Mutating a minibinder against a HEPN domain-containing protein

The target is a HEPN domain-containing protein from Cytophagales.

Target sequence, possibly a single domain of the protein: MEELLKTRLEKADELLSKAENELYKPEEDVVPYSVCQNAYRAVINYLGSYLTKHGEEFKEATPIKDLLTACRNIDPNFNELHLAPMYHPIQSEDVWMNMDTANSFVAMAKRTKNMIMASH

Starting binder sequence: SIKRKADVLLEKVKKEGRETGSGDFNKDDPLQTYIYILYRMAQSDDPEKQEKGYRKLKKIYDHEYPN

Folding the sequences together gives this model.
Amino acid sequence: MEELLKTRLEKADELLSKAENELYKPEEDVVPYSVCQNAYRAVINYLGSYLTKHGEEFKEATPIKDLLTACRNIDPNFNELHLAPMYHPIQSEDVWMNMDTANSFVAMAKRTKNMIMASH
Amino acid sequence: SIKRKADVLLEKVKKEGRETGSGDFNKDDPLQTYIYILYRMAQSDDPEKQEKGYRKLKKIYDHEYPN
Repeated sequence: MEELLKTRLEKADELLSKAENELYKPEEDVVPYSVCQNAYRAVINYLGSYLTKHGEEFKEATPIKDLLTACRNIDPNFNELHLAPMYHPIQSEDVWMNMDTANSFVAMAKRTKNMIMASH
Repeated sequence: SIKRKADVLLEKVKKEGRETGSGDFNKDDPLQTYIYILYRMAQSDDPEKQEKGYRKLKKIYDHEYPN
């Protein structure tokens, strides 16, 4: 019942770790979609943990754009966090099976983590 | 089967959509949208699109549910 004991921050760290571990496999063994999904969900949980820490309520399905806006309302340093590819992605058949996209999403998740930890 | 694997992924997306009140899937989540797009490709009358859709869905499924 480990899911019942996890915090949003612990879940975010787990998801980022899964994304990084997958990304560091031999390229032929990597599924870029899975890297992107884990990184995307890590960002959601990082932003959610920050909002929860500051007493803000939000729905579980709140879009990343809205979570980020809420964080920016609390701390304008979040204006330097650029996550548009996660909510305004370039439309293409292969974008989510692309290693460059996967690398970019992991970098965004790591920047989000660093921002969360540095704020306050 | 490959069709069963594709159906499992689609049902997961549909479940998440129902839980958010978004209809068939959470349209604000581009990764869920991609599963729906691949599924529609897999249902194409064009055999090349059909094969591509199923192949990508199988690759995602096998990663999510390793043997």

All structures and changes in binding described here are computed predictions, not measurements.

The first candidate has arginine in place of the binder's Glu16 and leucine in place of His63. Glu16, in the first helix, forms a salt bridge with target Arg41, while His63, in the third, hydrogen-bonds to target Glu22 and Ser34 and rests against Val31. The pair is predicted to impair binding severely and is discarded. No reliable bound structure emerges, but the mutations plausibly set two positive charges together and remove the histidine's hydrogen bonds.

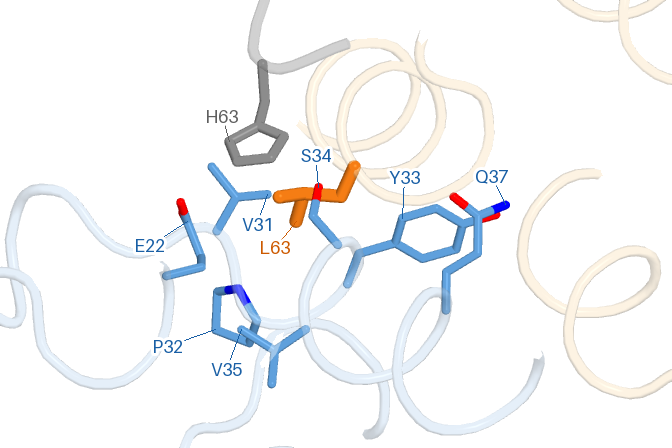
Leucine in place of binder His63 near target Glu22, Val31 and Ser34, with the old side chain gray, the new one orange and target residues blue. In every panel, a dashed line is a polar contact in that particular model; only those that persist from model to model count as bonds in the text.

The next candidate puts tyrosine in place of Thr20, in the first helix, and glycine in place of Asn26, in the following loop. Both original residues only graze target Ala61. Binding is predicted to improve, making this the best design so far. The binder shifts, and Tyr20 lies against target Lys11, Leu15 and Arg41, with its backbone hydrogen-bonded to Asn45. Gly26 makes no lasting contact. Binder Val13 and Leu31 gain contacts with target Arg41, although some loop contacts and the bond from His63 to target Ser34 are lost. The ring may cover surface that threonine cannot reach, and glycine may let the loop adjust, but their contributions cannot be separated.

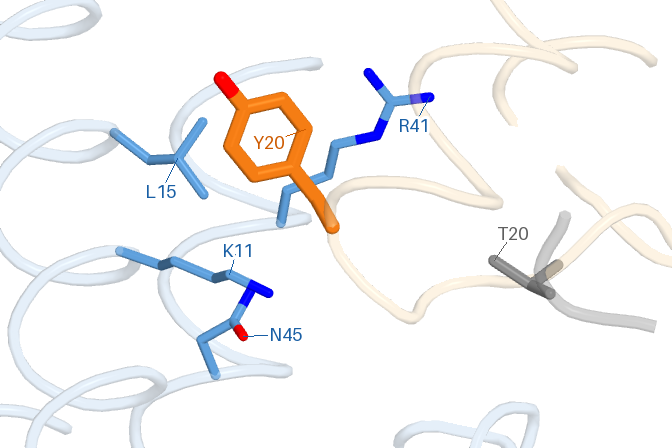
Tyrosine in place of binder Thr20, with target Lys11, Leu15, Arg41 and Asn45.

On this background, glutamate in place of Gly17 is combined with phenylalanine in place of Tyr34. Gly17 brushes target Arg41. Tyr34, in the second helix, nestles among target Tyr33, Ile90, Glu93, Val95, Trp96 and Met97, hydrogen-bonding to the backbone of Glu93 and Met97. The combination is predicted to impair binding greatly and is dropped. Its bound arrangement is uncertain, though loss of the tyrosine hydroxyl or crowding at the former glycine could be responsible.

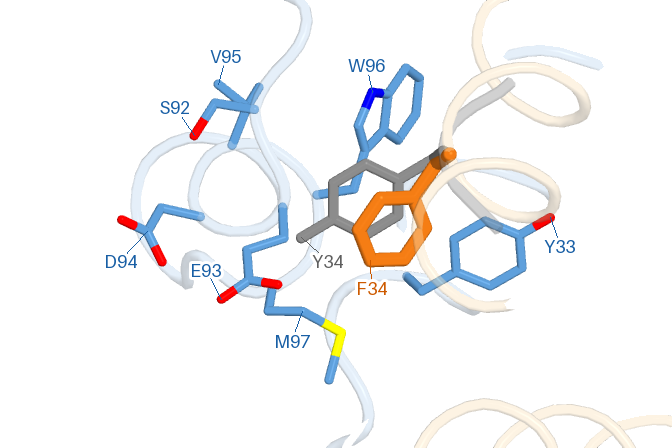
Phenylalanine in place of binder Tyr34, with target Tyr33, Glu93, Trp96 and Met97.

Another candidate puts valine in place of Tyr34 at that same site, with aspartate in place of Gly23, a loop residue in marginal contact with target Ala61. These mutations are predicted to impair binding sharply, and neither is kept. There is no dependable model of the complex. Valine is probably too short to replace the ring, and aspartate may restrict the loop.

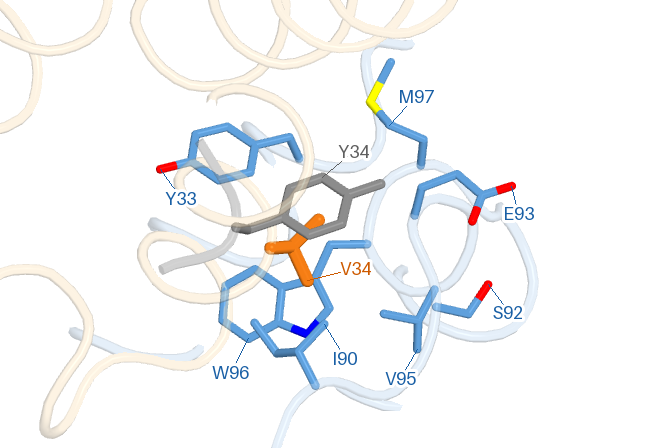
Valine in place of binder Tyr34, with target Tyr33, Ile90, Val95 and Trp96.

Isoleucine in place of Phe25 comes next, with methionine in place of Leu31. Phe25, in the loop, touches target Ala61. Leu31, in the second helix, meets target Gln37, Tyr40, Arg41 and Trp96, and its backbone bonds to Tyr33. The candidate is predicted to impair binding by a wide margin and is set aside. In a shifted complex, Ile25 reaches target Ile44, Asn45, Phe58 and Glu60, while Met31 keeps most of leucine's neighbours but leaves target Arg41. Binder Val13 and Glu16 also lose their bonds to that arginine, and Tyr20 its bond to target Asn45, suggesting that the new contacts do not repay the polar ones lost.

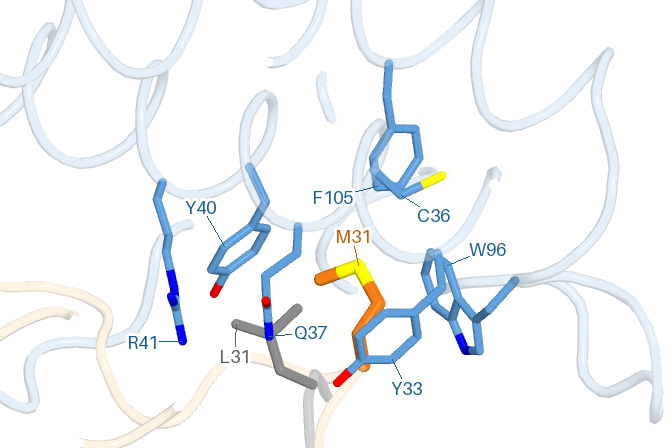
Methionine in place of binder Leu31, with target Tyr33, Cys36, Gln37, Tyr40, Arg41 and Trp96.

The following candidate has glutamate in place of Leu31, beside target Gln37 and Arg41, and histidine in place of Lys56, a third-helix residue that pairs with target Asp94 and touches Met97. Together they are predicted to improve binding, and both enter the best design so far. Glu31 preserves leucine's contacts while adding a hydrogen bond to target Gln37 and a salt bridge to Arg41. His56 retains only target Met97, but binder Lys52 now pairs with target Asp94, and binder Lys49 with target Glu93. Glutamate seems suited to a site with aromatic walls and a nearby positive charge, although histidine may share the credit.

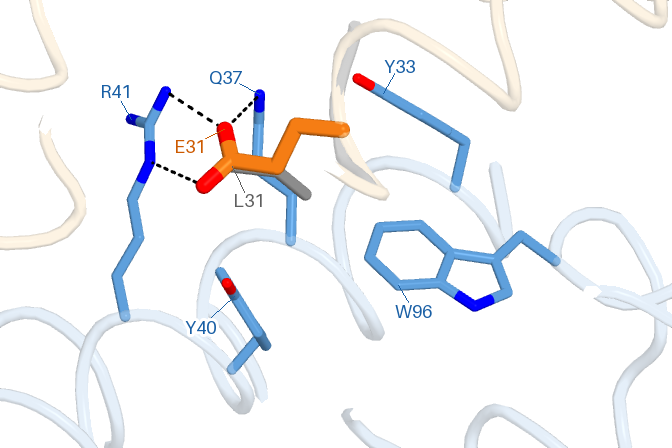
Glutamate in place of binder Leu31, with target Tyr33, Gln37, Tyr40, Arg41 and Trp96.

Methionine in place of Arg18 is then paired with glutamate in place of Tyr34. Arg18, in the first helix, scarcely reaches target Glu60, whereas Tyr34 now lies against target Tyr33, Ile90, Val95 and Trp96. Predicted to impair binding heavily, the pair is rejected. The binder cannot be placed with confidence, but a charge among these largely nonpolar side chains is a likely liability.

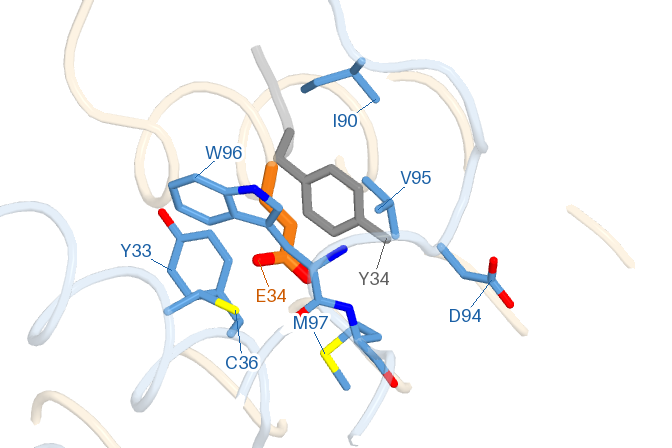
Glutamate in place of binder Tyr34, with target Tyr33, Ile90, Val95 and Trp96.

A single mutation puts arginine in place of Glu64, a third-helix residue that only skims target Ser34 and Gln37. This alone is predicted to impair binding severely and is not retained. No trustworthy complex results, and the sparse original contacts do not explain the loss. One possibility is repulsion between the new arginine and target Arg41.

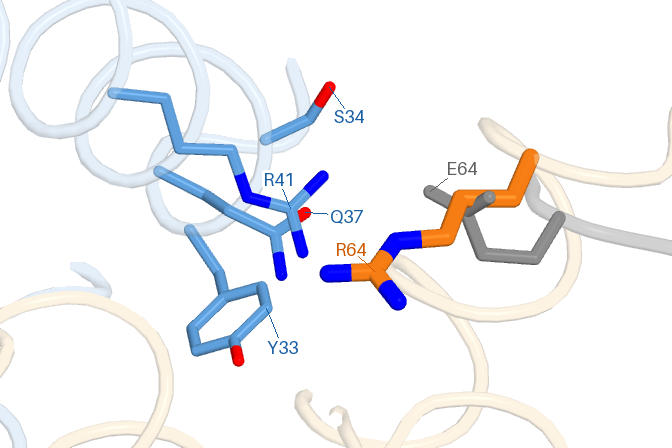
Arginine in place of binder Glu64, with target Tyr33, Ser34, Gln37 and Arg41.

The next candidate carries asparagine in place of Val13 and histidine in place of Lys52. Val13, in the first helix, lightly touches target Tyr33, Gln37 and Arg41, and Lys52, in the third, forms the salt bridge to target Asp94. The mutations are predicted to impair binding greatly and are abandoned. New contacts cannot be assigned, but a mostly neutral histidine would weaken the charge pair, and asparagine could unsettle the first helix.

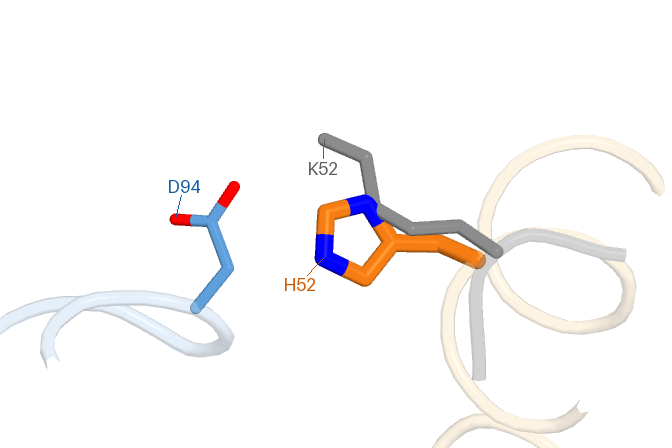
Histidine in place of binder Lys52, with target Asp94.

Within the second helix, phenylalanine in place of Pro30 accompanies leucine in place of Tyr34. Pro30 rests on target Tyr40 and Trp96, and Tyr34 shares that tryptophan. This candidate is predicted to impair binding strongly and goes no further. Its position on the target is unresolved. Phenylalanine may be too bulky, or leucine a poor substitute for a flat ring.

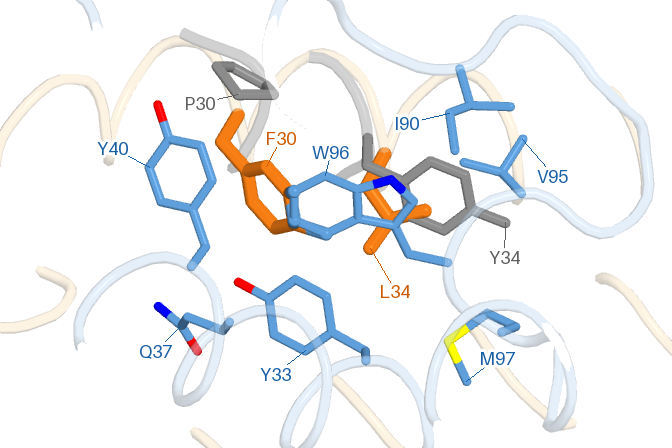
Phenylalanine in place of binder Pro30 and leucine in place of Tyr34, with target Tyr33, Tyr40, Val95 and Trp96.

Tyrosine in place of Phe25 is tried with glutamate in place of His63. Phe25 still touches target Ala61, while His63 bonds to target Glu22 and leans on Val31. The two are predicted to impair binding sharply, leaving the best design so far unchanged. Without a reliable structure the cause is uncertain, but glutamate at binder position 63 would probably repel target Glu22.

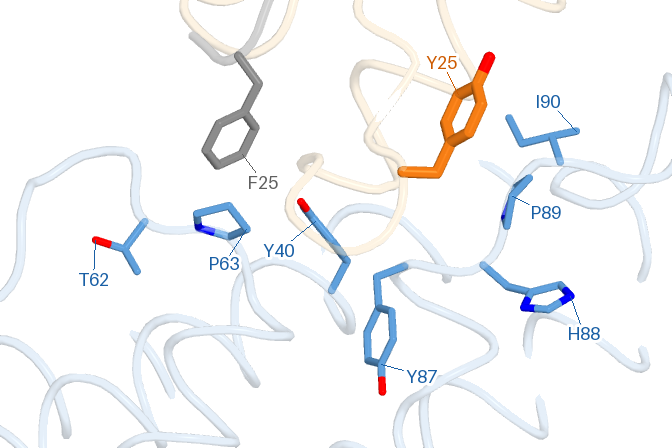
Tyrosine in place of binder Phe25, with target Tyr40, Pro63 and Pro89.

Threonine in place of His63 alters the contact with target Glu22 and Val31 on its own. It is predicted to impair binding severely and is discarded. Although no convincing complex forms, the loss here belongs to one position. Threonine may be too short to reach the glutamate, and its branched side chain is less suited to a helix.

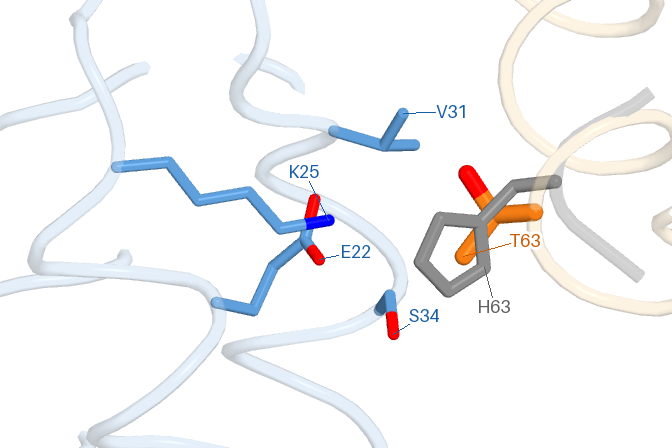
Threonine in place of binder His63, with target Glu22, Lys25, Val31 and Ser34.

A further candidate has glutamine in place of Ile37, which meets target Ile90 and Glu93 from the second helix, and phenylalanine in place of His63, the partner of target Glu22. The pairing is predicted to impair binding greatly and is dropped. Its contacts are undetermined. Phenylalanine keeps a ring but cannot supply histidine's hydrogen bond, which may explain the result without clearing glutamine of a part in it.

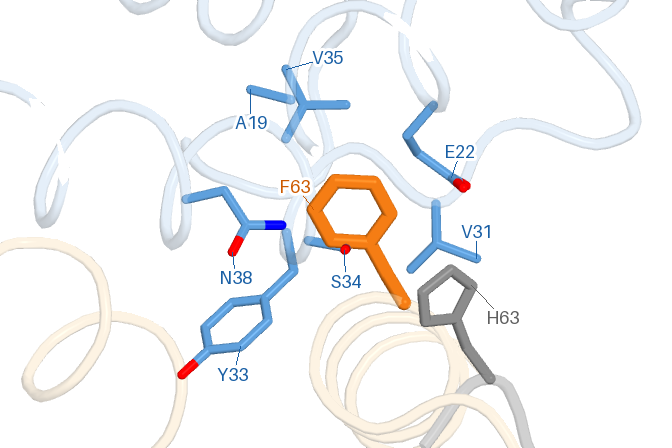
Phenylalanine in place of binder His63, with target Glu22, Val31 and Ser34.

Phenylalanine in place of Tyr20 is next combined with methionine in place of Ile35. Tyr20 contacts target Leu15, Arg41 and Asn45, and Ile35, in the second helix, sits against target Tyr33. These mutations are predicted to impair binding heavily, and neither is carried forward. The model offers no firm placement, so either the missing hydroxyl or the longer, more flexible methionine could be at fault.

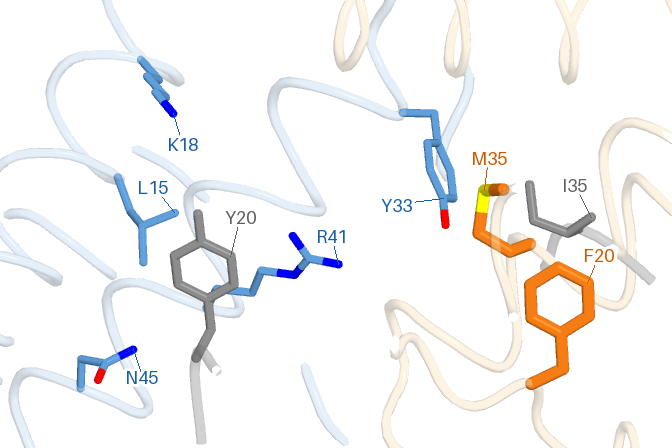
Phenylalanine in place of binder Tyr20 and methionine in place of Ile35, with target Leu15, Tyr33, Arg41 and Asn45.

Asparagine in place of Ile35 changes only that neighbour of target Tyr33. The mutation is predicted to impair binding strongly and is rejected. No bound structure can be trusted, but a small polar amide would presumably cover the aromatic ring less well than isoleucine does.

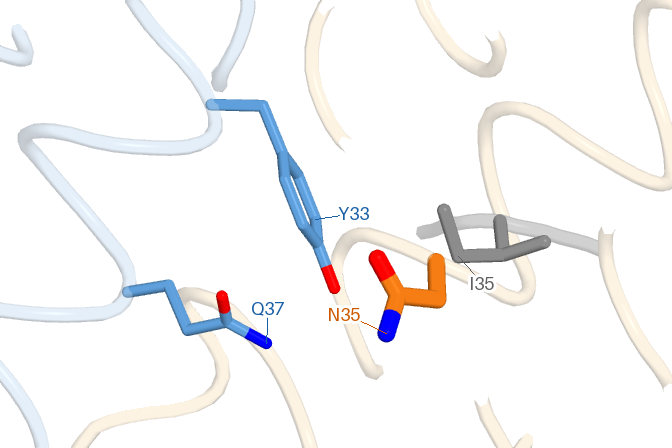
Asparagine in place of binder Ile35, with target Tyr33 and Gln37.

Another single mutation puts histidine in place of Ile37, next to target Ile90 and Glu93. It is predicted to improve binding and joins the best design so far. His37 touches only target Glu93, while binder Leu38 and Met41 gain contact with target Asp94. Binder Thr33 and Tyr34 lose target Ile90, and Tyr34 also leaves target Tyr33. A polar ring may suit this acidic loop and let the helix settle differently against it. The earlier glutamine is no clean comparison, since it came with a mutation of His63.

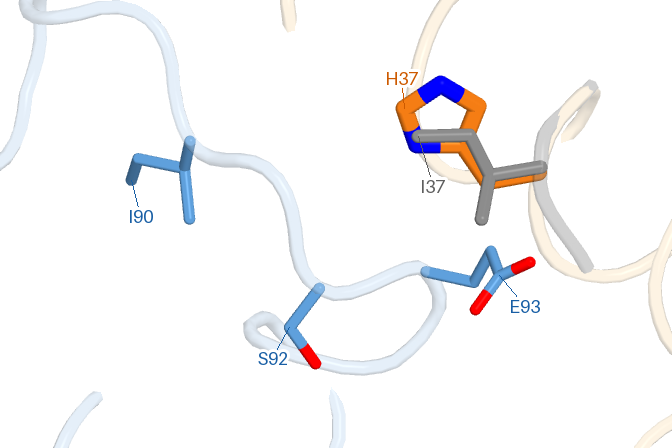
Histidine in place of binder Ile37, with target Ile90, Ser92 and Glu93.

Glutamine in place of Glu31 is then tried with leucine in place of His56. Glu31 bonds to target Tyr33, Gln37 and Arg41 and lies against Tyr40 and Trp96, while His56 touches target Met97. The candidate is predicted to impair binding severely and is not kept. Gln31 holds no persistent contact, whereas Leu56 still meets target Met97. Binder Met41 loses target Asp94, and binder Lys59 its bond to the backbone of target Val30. Losing the charge at position 31 is a plausible cause, though neutral leucine held that site earlier and the mutation at 56 may contribute.

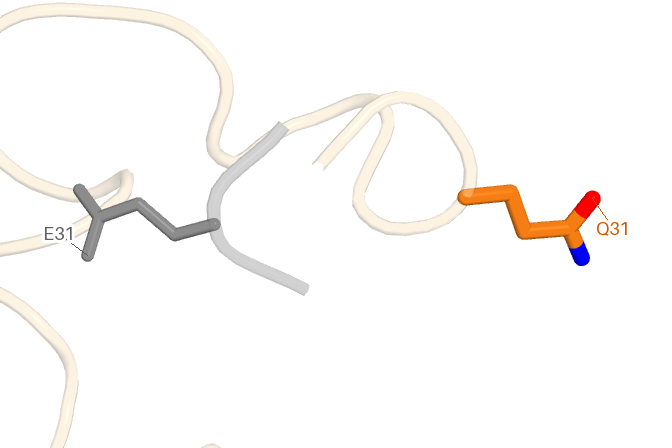
Glutamine in place of binder Glu31, in close-up.

The best design overall carries Tyr20, Gly26, Glu31, His37 and His56. Together these mutations are predicted to improve binding greatly over the starting design, and the interface is modelled with confidence.

Final binder sequence: SIKRKADVLLEKVKKEGREYGSGDFGKDDPEQTYIYHLYRMAQSDDPEKQEKGYRHLKKIYDHEYPN

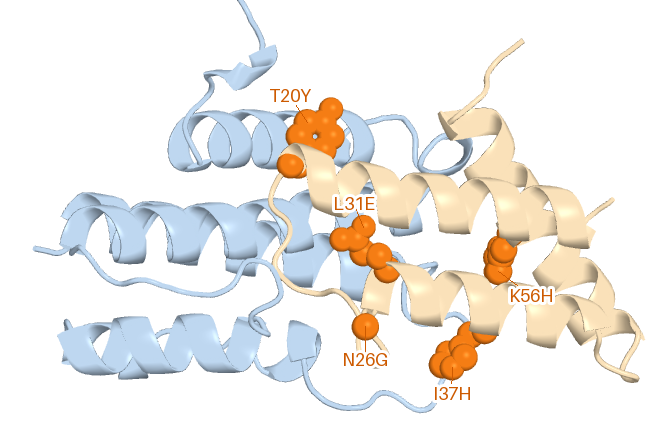
The whole final complex, with the target pale blue, the binder pale orange and side chains that differ from the start as orange spheres.

The predictions favor a binder whose second helix covers the target's aromatic residues, with Pro30 against target Tyr40 and Trp96, Tyr34 against target Val95 and Trp96, and a hydrophobic Ile35 against target Tyr33. Around this centre they favor complementary polar groups: acidic side chains at binder positions 16 and 31 for target Arg41, lysine at 52 for target Asp94, histidine at 37 beside target Glu93, and a hydrogen-bonding histidine at 63 for target Glu22. Binder Leu38, His56 and Ile60 cover target Met97. Tyr20 and Gly26 are favored as a pair, although neither is among the binder's main contacts in the final complex.

The clearest things to avoid, each predicted to be very costly alone, are asparagine at binder position 35, threonine at 63 and arginine at 64, where little direct contact gives no assurance that a mutation is harmless. Every candidate that replaces His63 or Tyr34 fares poorly, so the predictions favor keeping both, with the caution that Tyr34 is only ever changed alongside another residue.